# Substitutions in a minibinder against a bacterial peroxidase

The target was a peroxidase from Candidatus Acetothermia bacterium.

Target sequence: MAWIRVVDEADADGDLRACYSRIRSARGKVANIMKVHSLHPAAMEAHLDLYRTILFGPSGLSRQEGELLATAVSAFNGCAYCVRHHAAALRAHVKDEDLVAAIVSNPGTAPLGTRERAMVSYARTLTLTPDKTTEADVTRLREAGFADEEILSIALIVGYFNFVNRIALGLGVQATDGEVAGYRY

Starting binder sequence: NKEEELEKKYQEYLWYYMQQEKKAGKSMLVNEKLAKKVLEALVKEFDLSEEEKEYIKELMRLDINRPF

Predicted structure:
Amino acid sequence: MAWIRVVDEADADGDLRACYSRIRSARGKVANIMKVHSLHPAAMEAHLDLYRTILFGPSGLSRQEGELLATAVSAFNGCAYCVRHHAAALRAHVKDEDLVAAIVSNPGTAPLGTRERAMVSYARTLTLTPDKTTEADVTRLREAGFADEEILSIALIVGYFNFVNRIALGLGVQATDGEVAGYRY
Amino acid sequence: NKEEELEKKYQEYLWYYMQQEKKAGKSMLVNEKLAKKVLEALVKEFDLSEEEKEYIKELMRLDINRPF
């Protein structure tokens, strides 16, 4: 599961049990990336709030665009756990197996349209060399047709999946077969 | 196009109902109960074809089944 102690749902009490119960009642399962927070239930709750706000709040982006960013960031970071999850979700939206495979292999060279390429290019710089980000990167997003509200959402989504990727990689979070198989669409 | 506009409407209604759940002290994550409320509200306000209803149901299934 992970390289640190994880308190599973069956053994949870207090604030942790309450947090797990809220996740289960909403989704029917708890992903391992959430369980790895088990020793810090307040952080688990805060993470969940951030996730809900960024991914489901007003963004101006389609679900497919959000999953593209999630997949691309995870591929750039080499986070196999995260790629497995987000590629499955992206595949449900894209319906083009060759394109999804190209994005997973190398998002930077995948055959994307202009709008999608701009997002992925920004995600690459902000993920791999964040200190090289300049105003020109934001200008290119505007030139590709993104409004400032959408540009903020792109930055937030990229930042969020970098946060998740680093936790998953840094603590050795492993997916179980049942964890990903629940995305049969 | 039609699907893009419909997805935008779906996202707006979903977020509204998620915020209502939060105000009531409940989970803000998408589940079948919340999705049913969203679908009912969209059907009540818009004249949706059967194809459009099925498209929204597909979007809901994807959102319910996200990683966490």

All structures and binding outcomes described here were computed, not measured.

## Met18Tyr

Met18, in the binder's first helix, rested against target Phe56. Replacing it with tyrosine gave a poorer predicted binder, so the starting sequence remained the template. Tyr18 lay against target Arg52 instead, suggesting that the rigid ring could not settle beside Phe56 as flexible methionine had.

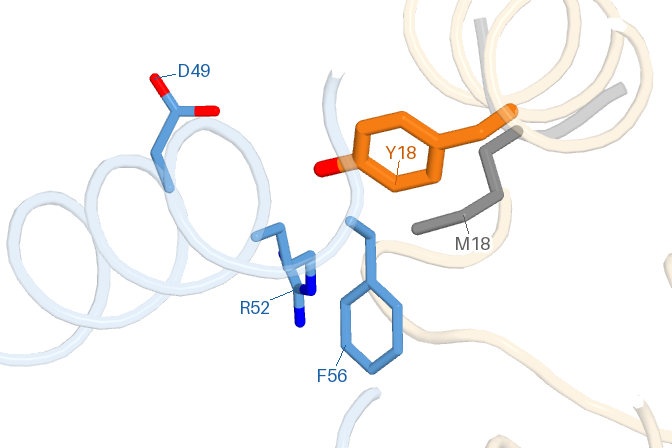
Met18Tyr, with the old side chain in gray, the new one in orange, and target Asp49, Arg52 and Phe56 in blue. Here and below, any dashes link polar atoms that lie close in one sampled model; some don't hold up in repeat predictions, and the text doesn't count them.

## Gln19Glu

Binder Gln19, also in the first helix, had no consistent contact with the target. Glutamate there was expected to help, and this design became the template. Glu19 formed a salt bridge with target Arg52, which also gained contacts with binder Trp15 and the Met18 backbone, while binder Lys22 paired with target Asp49. A negative charge probably suited the neighborhood of this arginine.

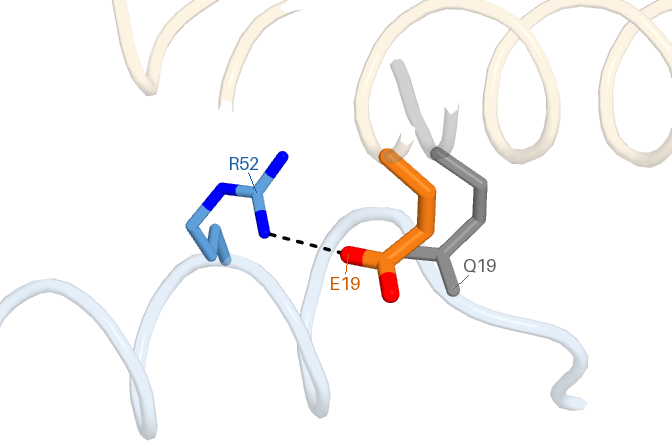
Gln19Glu beside target Arg52.

## Tyr13Ala

Tyr13, another first-helix residue without a lasting target contact, was trimmed to alanine. The result was a better predicted binder and was carried forward. Ala13 did not engage the target either, although distant binder Arg66 gained contacts with target Leu55 and Phe56. Any effect was presumably indirect, since no local contact explained it.

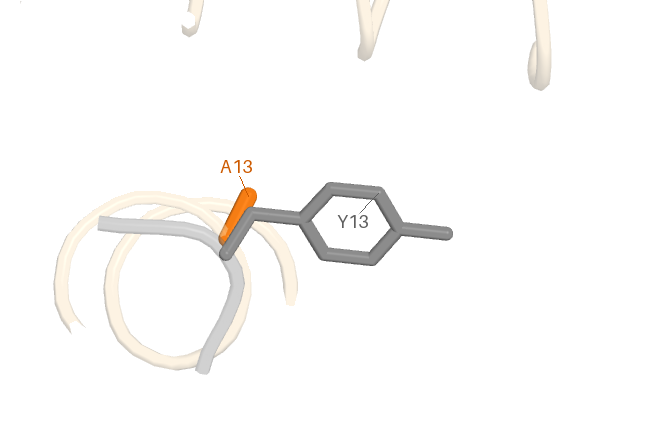
Tyr13Ala, with no target residue near enough to be drawn.

## Phe68Trp

The binder's C-terminal Phe68 sat among target Ala31, Ile33, Tyr81, His85 and Val164. Enlarging it to tryptophan left predicted binding about the same, and the template kept phenylalanine. Trp68 reached target residues including Met34, Tyr51 and Phe161 and hydrogen-bonded to Tyr160. The site apparently accommodated either aromatic ring, and wider contact brought no evident benefit.

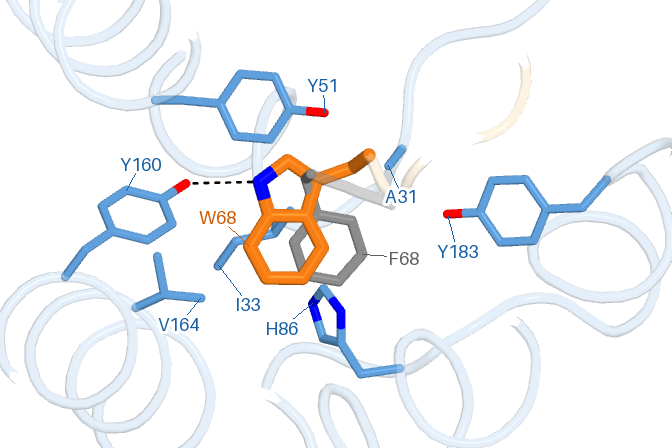
Phe68Trp among target Ala31, Ile33, Tyr51, His86, Tyr160, Val164 and Tyr183.

## Gln11His

From the first helix, Gln11 hydrogen-bonded to the backbone of target Leu61 and leaned on target Arg63. Histidine was expected neither to help nor to hurt, and was not adopted. His11 still touched Arg63 but lost the hydrogen bond, and binder Glu7 lost its contacts too. A new backbone hydrogen bond between binder Met28 and target Arg22 may have compensated.

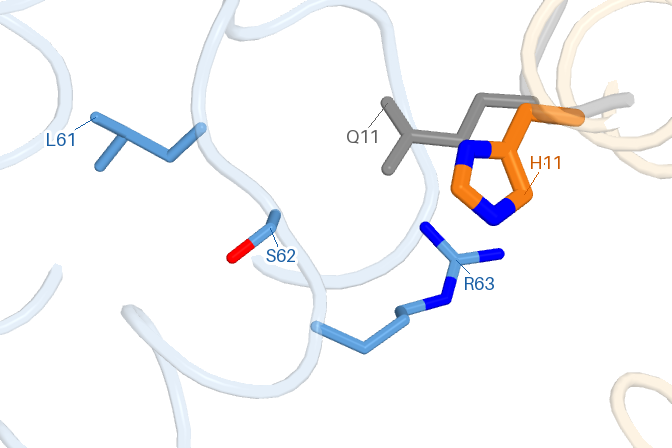
Gln11His near target Leu61, Ser62 and Arg63.

## Met28Glu

Met28, in the loop after the first helix, touched target Leu48, Asp49 and Arg52, and its backbone hydrogen-bonded to Arg52. The glutamate design was a better predicted binder and took over as the template. Glu28 kept both interactions with Arg52, but sat near the like-charged Asp49, which lost its salt bridge to binder Lys22. The contacts did not readily explain the gain; perhaps a polar side chain suited this charged surface better than methionine.

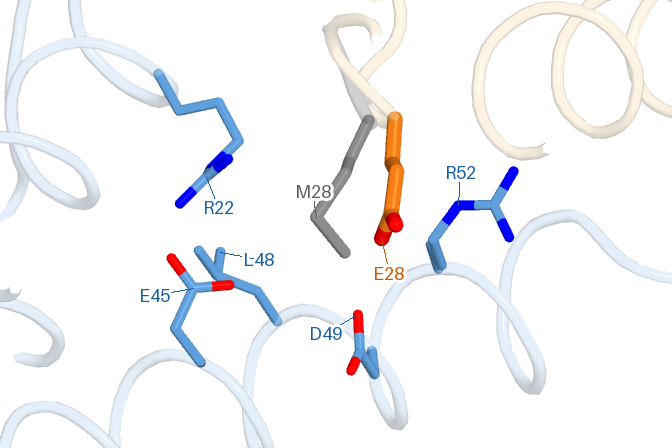
Met28Glu with target Arg22, Glu45, Leu48, Asp49 and Arg52.

## Pro67Tyr

In the binder's tail, Pro67 nestled against target His85, His86 and Ala89. Tyrosine made a far poorer predicted binder and was discarded. Tyr67 nevertheless reached target Ile33, Tyr81 and Tyr183 and made new hydrogen bonds, while binder Leu14 and Asn65 parted from target Phe56 and Tyr183, respectively. Proline restricts the backbone, so it may have held the tail in a shape compatible with the rest of the interface.

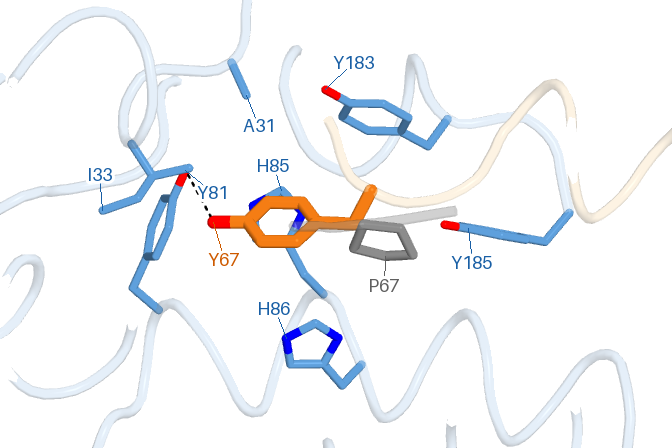
Pro67Tyr among target Ile33, Tyr81, His85, His86, Tyr183 and Tyr185.

## Leu62Val

Leu62, in the binder's third helix, lay against target His93. Shortening it to valine was expected to hurt greatly, so leucine stayed. Val62 touched target His93 and Tyr185, but binder Arg66 lost its hydrogen bonds to target Tyr51 and Leu55. Valine branches next to the backbone and is less suited to helices, which may have shifted the tail that followed.

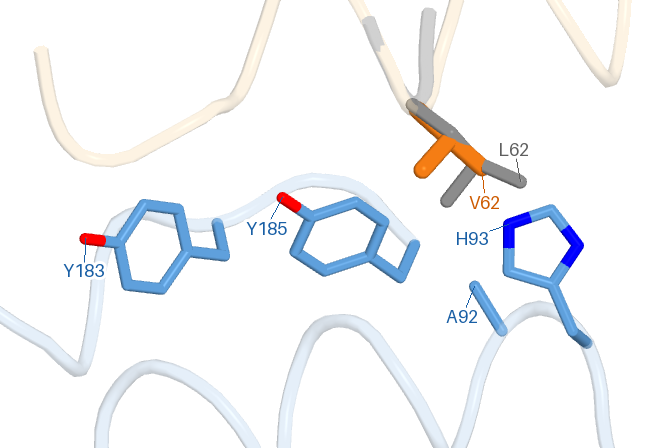
Leu62Val beside target Ala92, His93, Tyr183 and Tyr185.

## Glu28Gln

The template's Glu28 contacted target Arg52 and lay near the negative charge of target Asp49. With glutamine, predicted binding was essentially unchanged, and glutamate was retained. Gln28 preserved the Arg52 interactions while removing the like-charge pairing. This suggested that the earlier advantage over methionine did not require a negative charge.

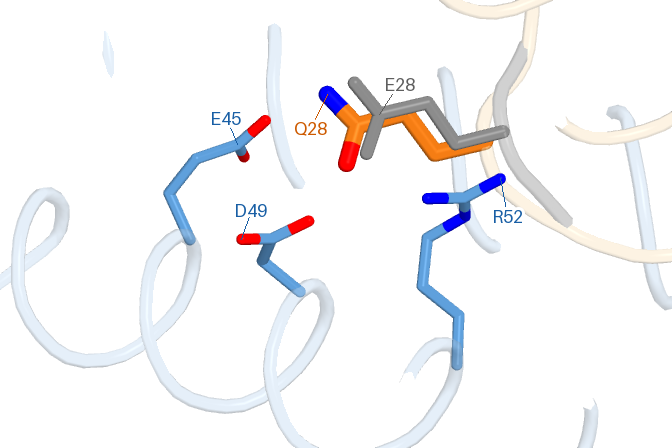
Glu28Gln near target Glu45, Asp49 and Arg52.

## Leu14Thr+Arg61Val+Asp63Ile

Binder Leu14, in the first helix, touched target Phe56. In the third helix, Arg61 had no regular partner, while Asp63 touched Phe56 and formed a salt bridge with target Arg63. Substituting all three produced a much poorer predicted binder, leaving the template unchanged.

The design could not be placed reliably on the target, so its contacts were unknown. Removing the acidic partner of Arg63 or putting three beta-branched residues into helices could have been responsible, but no substitution could be singled out.

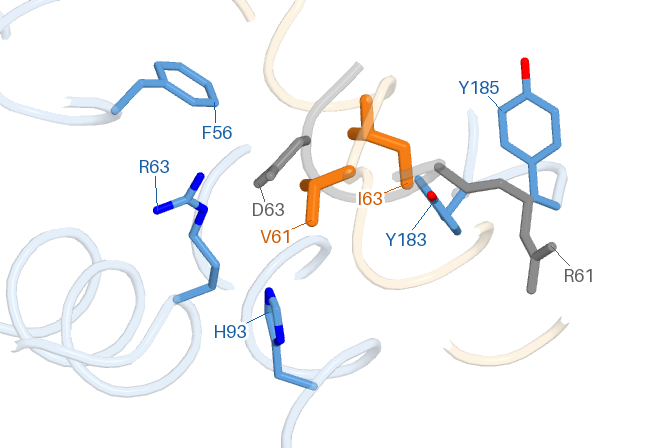
Asp63Ile and Arg61Val, overlaid on the template's pose, with target Phe56, Arg63, His93, Tyr183 and Tyr185.

## Leu14Val

Binder Leu14, which bordered target Phe56, was next changed alone, to valine. This substitution was expected to hurt and was dropped. Val14 only grazed target Arg63 and no longer met Phe56. Leucine's extra length probably let it reach the aromatic ring, and its preference for helices may also have mattered.

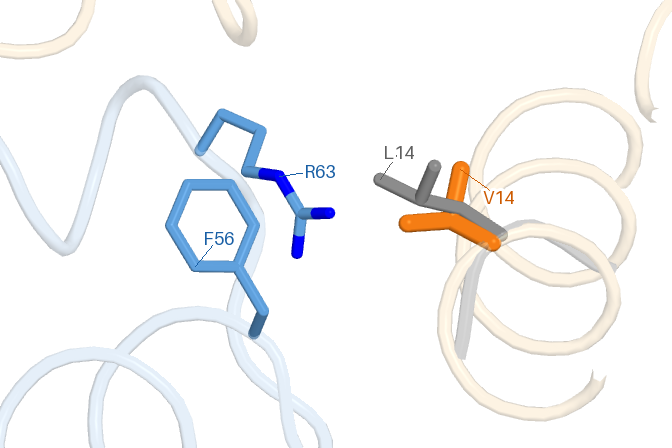
Leu14Val with target Phe56 and Arg63.

## Glu21Asp+Asn31Thr+Tyr55Phe

Asn31, in the binder's loop, touched target Ala26, whereas Glu21 in the first helix and Tyr55 in the third had no persistent target contacts. Together, the substitutions yielded a better predicted binder, which became the template. Thr31 stayed against Ala26, Asp21 and Phe55 remained unengaged, and binder Glu28 gained contact with target Leu48. A subtle adjustment of the fold or loop was plausible, but the contacts revealed neither a clear cause nor which substitution mattered.

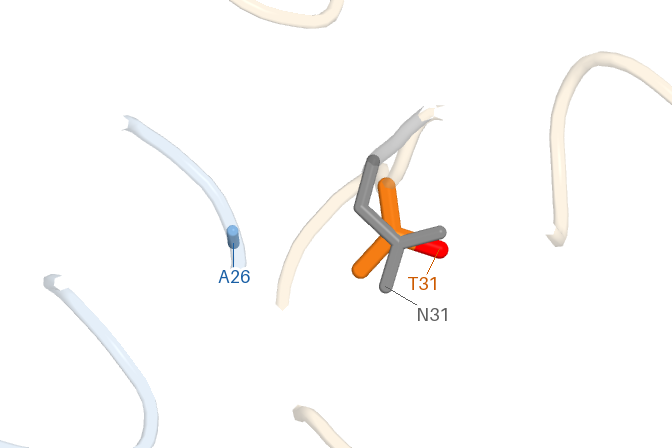
Asn31Thr beside target Ala26.

## Glu19Asp

Binder Glu19, salt-bridged to target Arg52, was shortened to aspartate. The design was a comparable predicted binder, so the template kept Glu19. Asp19 made only marginal contact with Arg52, while binder Asn65 gained a hydrogen bond to the backbone of target Arg184. A nearby negative charge may have sufficed without a direct salt bridge, or the new bond may have offset the loss.

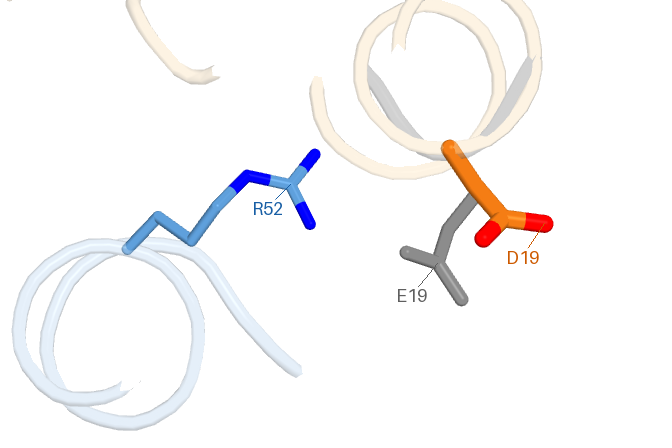
Glu19Asp near target Arg52.

## Lys26Arg+Glu28Tyr+Leu29Asn

In the binder's loop, Lys26 brushed target Arg22, and Glu28 by now formed a salt bridge with that arginine while touching target Leu48 and Arg52. Binder Leu29 was tucked among target Ile23, Ala26, Arg27 and Tyr51. The combined change was expected to hurt severely and was not kept.

Binder Arg26 remained peripheral, and Tyr28 hydrogen-bonded to target Glu45 but could not form the salt bridge. Asn29 traded leucine's packing for hydrogen bonds to the target backbone at Ile23 and Arg24. Losing a hydrophobic anchor was one likely cost, although its effect was not isolated.

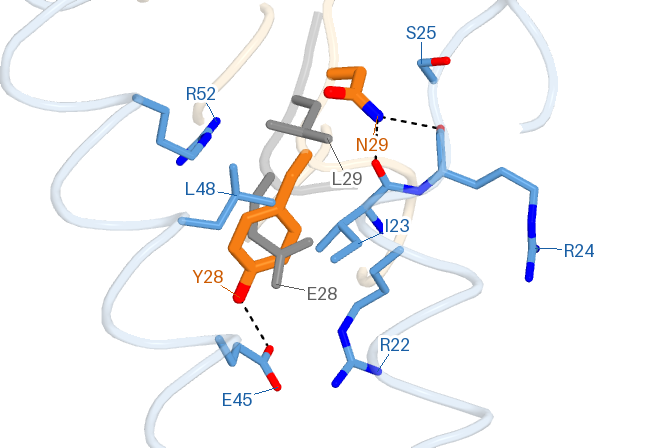
Glu28Tyr and Leu29Asn with target Arg22, Ile23, Arg24, Glu45, Leu48 and Arg52.

## Glu7Ser

Early in the first helix, Glu7 touched target Ser62 and hydrogen-bonded to the backbone of target Arg63. Serine gave a far poorer predicted binder, and the template stood. Ser7 had no sustained target contact, and the binder's loop shifted its contacts from target Ala26 toward Arg22. Serine was probably too short to reach the target backbone and secure this end of the helix.

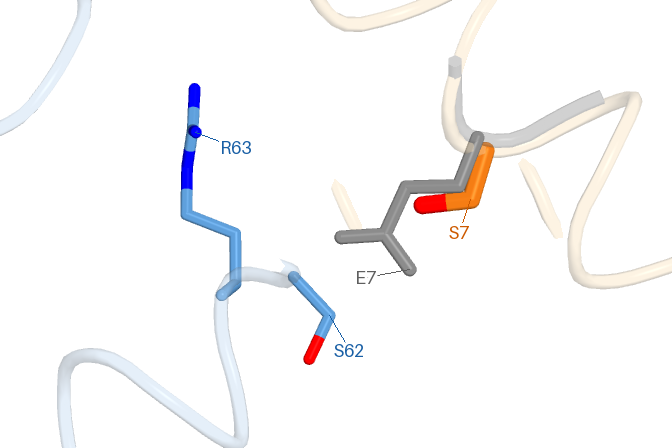
Glu7Ser near target Ser62 and Arg63.

## Leu14Phe+Thr31Gln+Arg61Tyr

Binder Leu14, Thr31 and Arg61 rested on target Phe56, Ala26 and Arg184, respectively. Replacing them together was expected to hurt substantially, and the design was set aside. Phe14 still met Phe56 and Tyr61 added a hydrogen bond to the Arg184 backbone, but Gln31 left Ala26. Binder Trp15 and Glu28 also lost some packing. The new side chains may have disturbed the fit, though their separate effects were unknown.

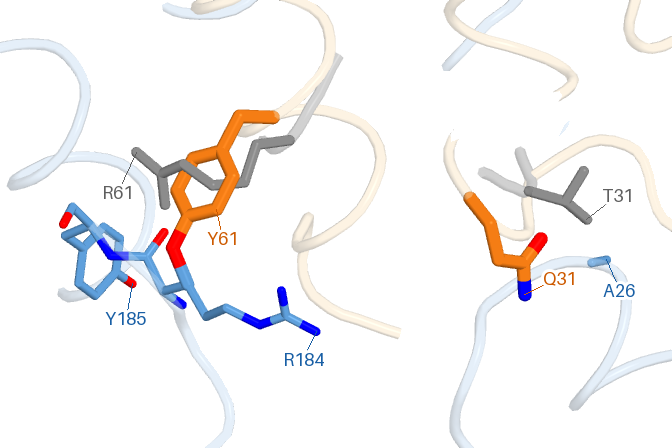
Arg61Tyr and Thr31Gln with target Ala26, Arg184 and Tyr185.

## The resulting design

The best design carried Tyr13Ala+Gln19Glu+Glu21Asp+Met28Glu+Asn31Thr+Tyr55Phe. It was a far better predicted binder than the starting sequence, and its interface was modelled with confidence.

Final binder sequence: NKEEELEKKYQEALWYYMEQDKKAGKSELVTEKLAKKVLEALVKEFDLSEEEKEFIKELMRLDINRPF

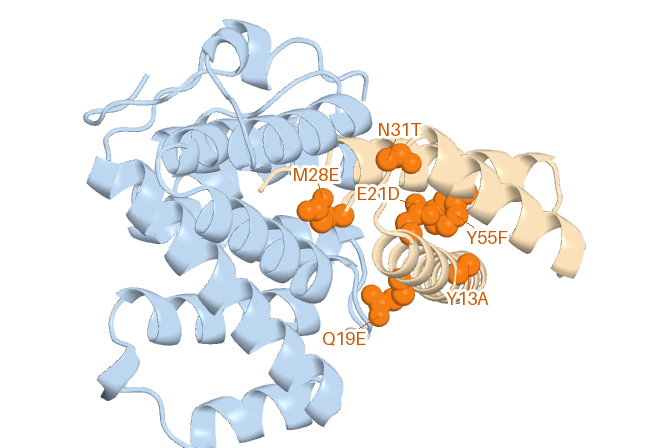
The final complex, with the target in pale blue, the binder in pale orange and the substituted side chains as orange spheres.

## What this target wants from a binder

The predictions favored hydrophobic cover for target Phe56, supplied by binder Leu14, Trp15, Met18 and Val30, with Leu29 anchoring the loop nearby. At the binder's C-terminal end, they favored leucine at 62 and proline at 67, and accepted either phenylalanine or tryptophan at 68.

Around this core, the preferred binder residues were an acid at 19, near target Arg52, and glutamate or glutamine at 28. Binder Glu7 reached the target backbone, while Glu58, Asp63 and Arg66 formed salt bridges with target Lys95, Arg63 and Glu67, respectively, though those bridges were never tested individually. Binder Ala13 and the combination of Asp21, Thr31 and Phe55 were also favored, for less evident reasons.

The predictions argued against valine at binder positions 14 and 62, serine at 7, and tyrosine at 18 and 67. They favored preserving the fit of the whole interface over adding contacts with a larger side chain.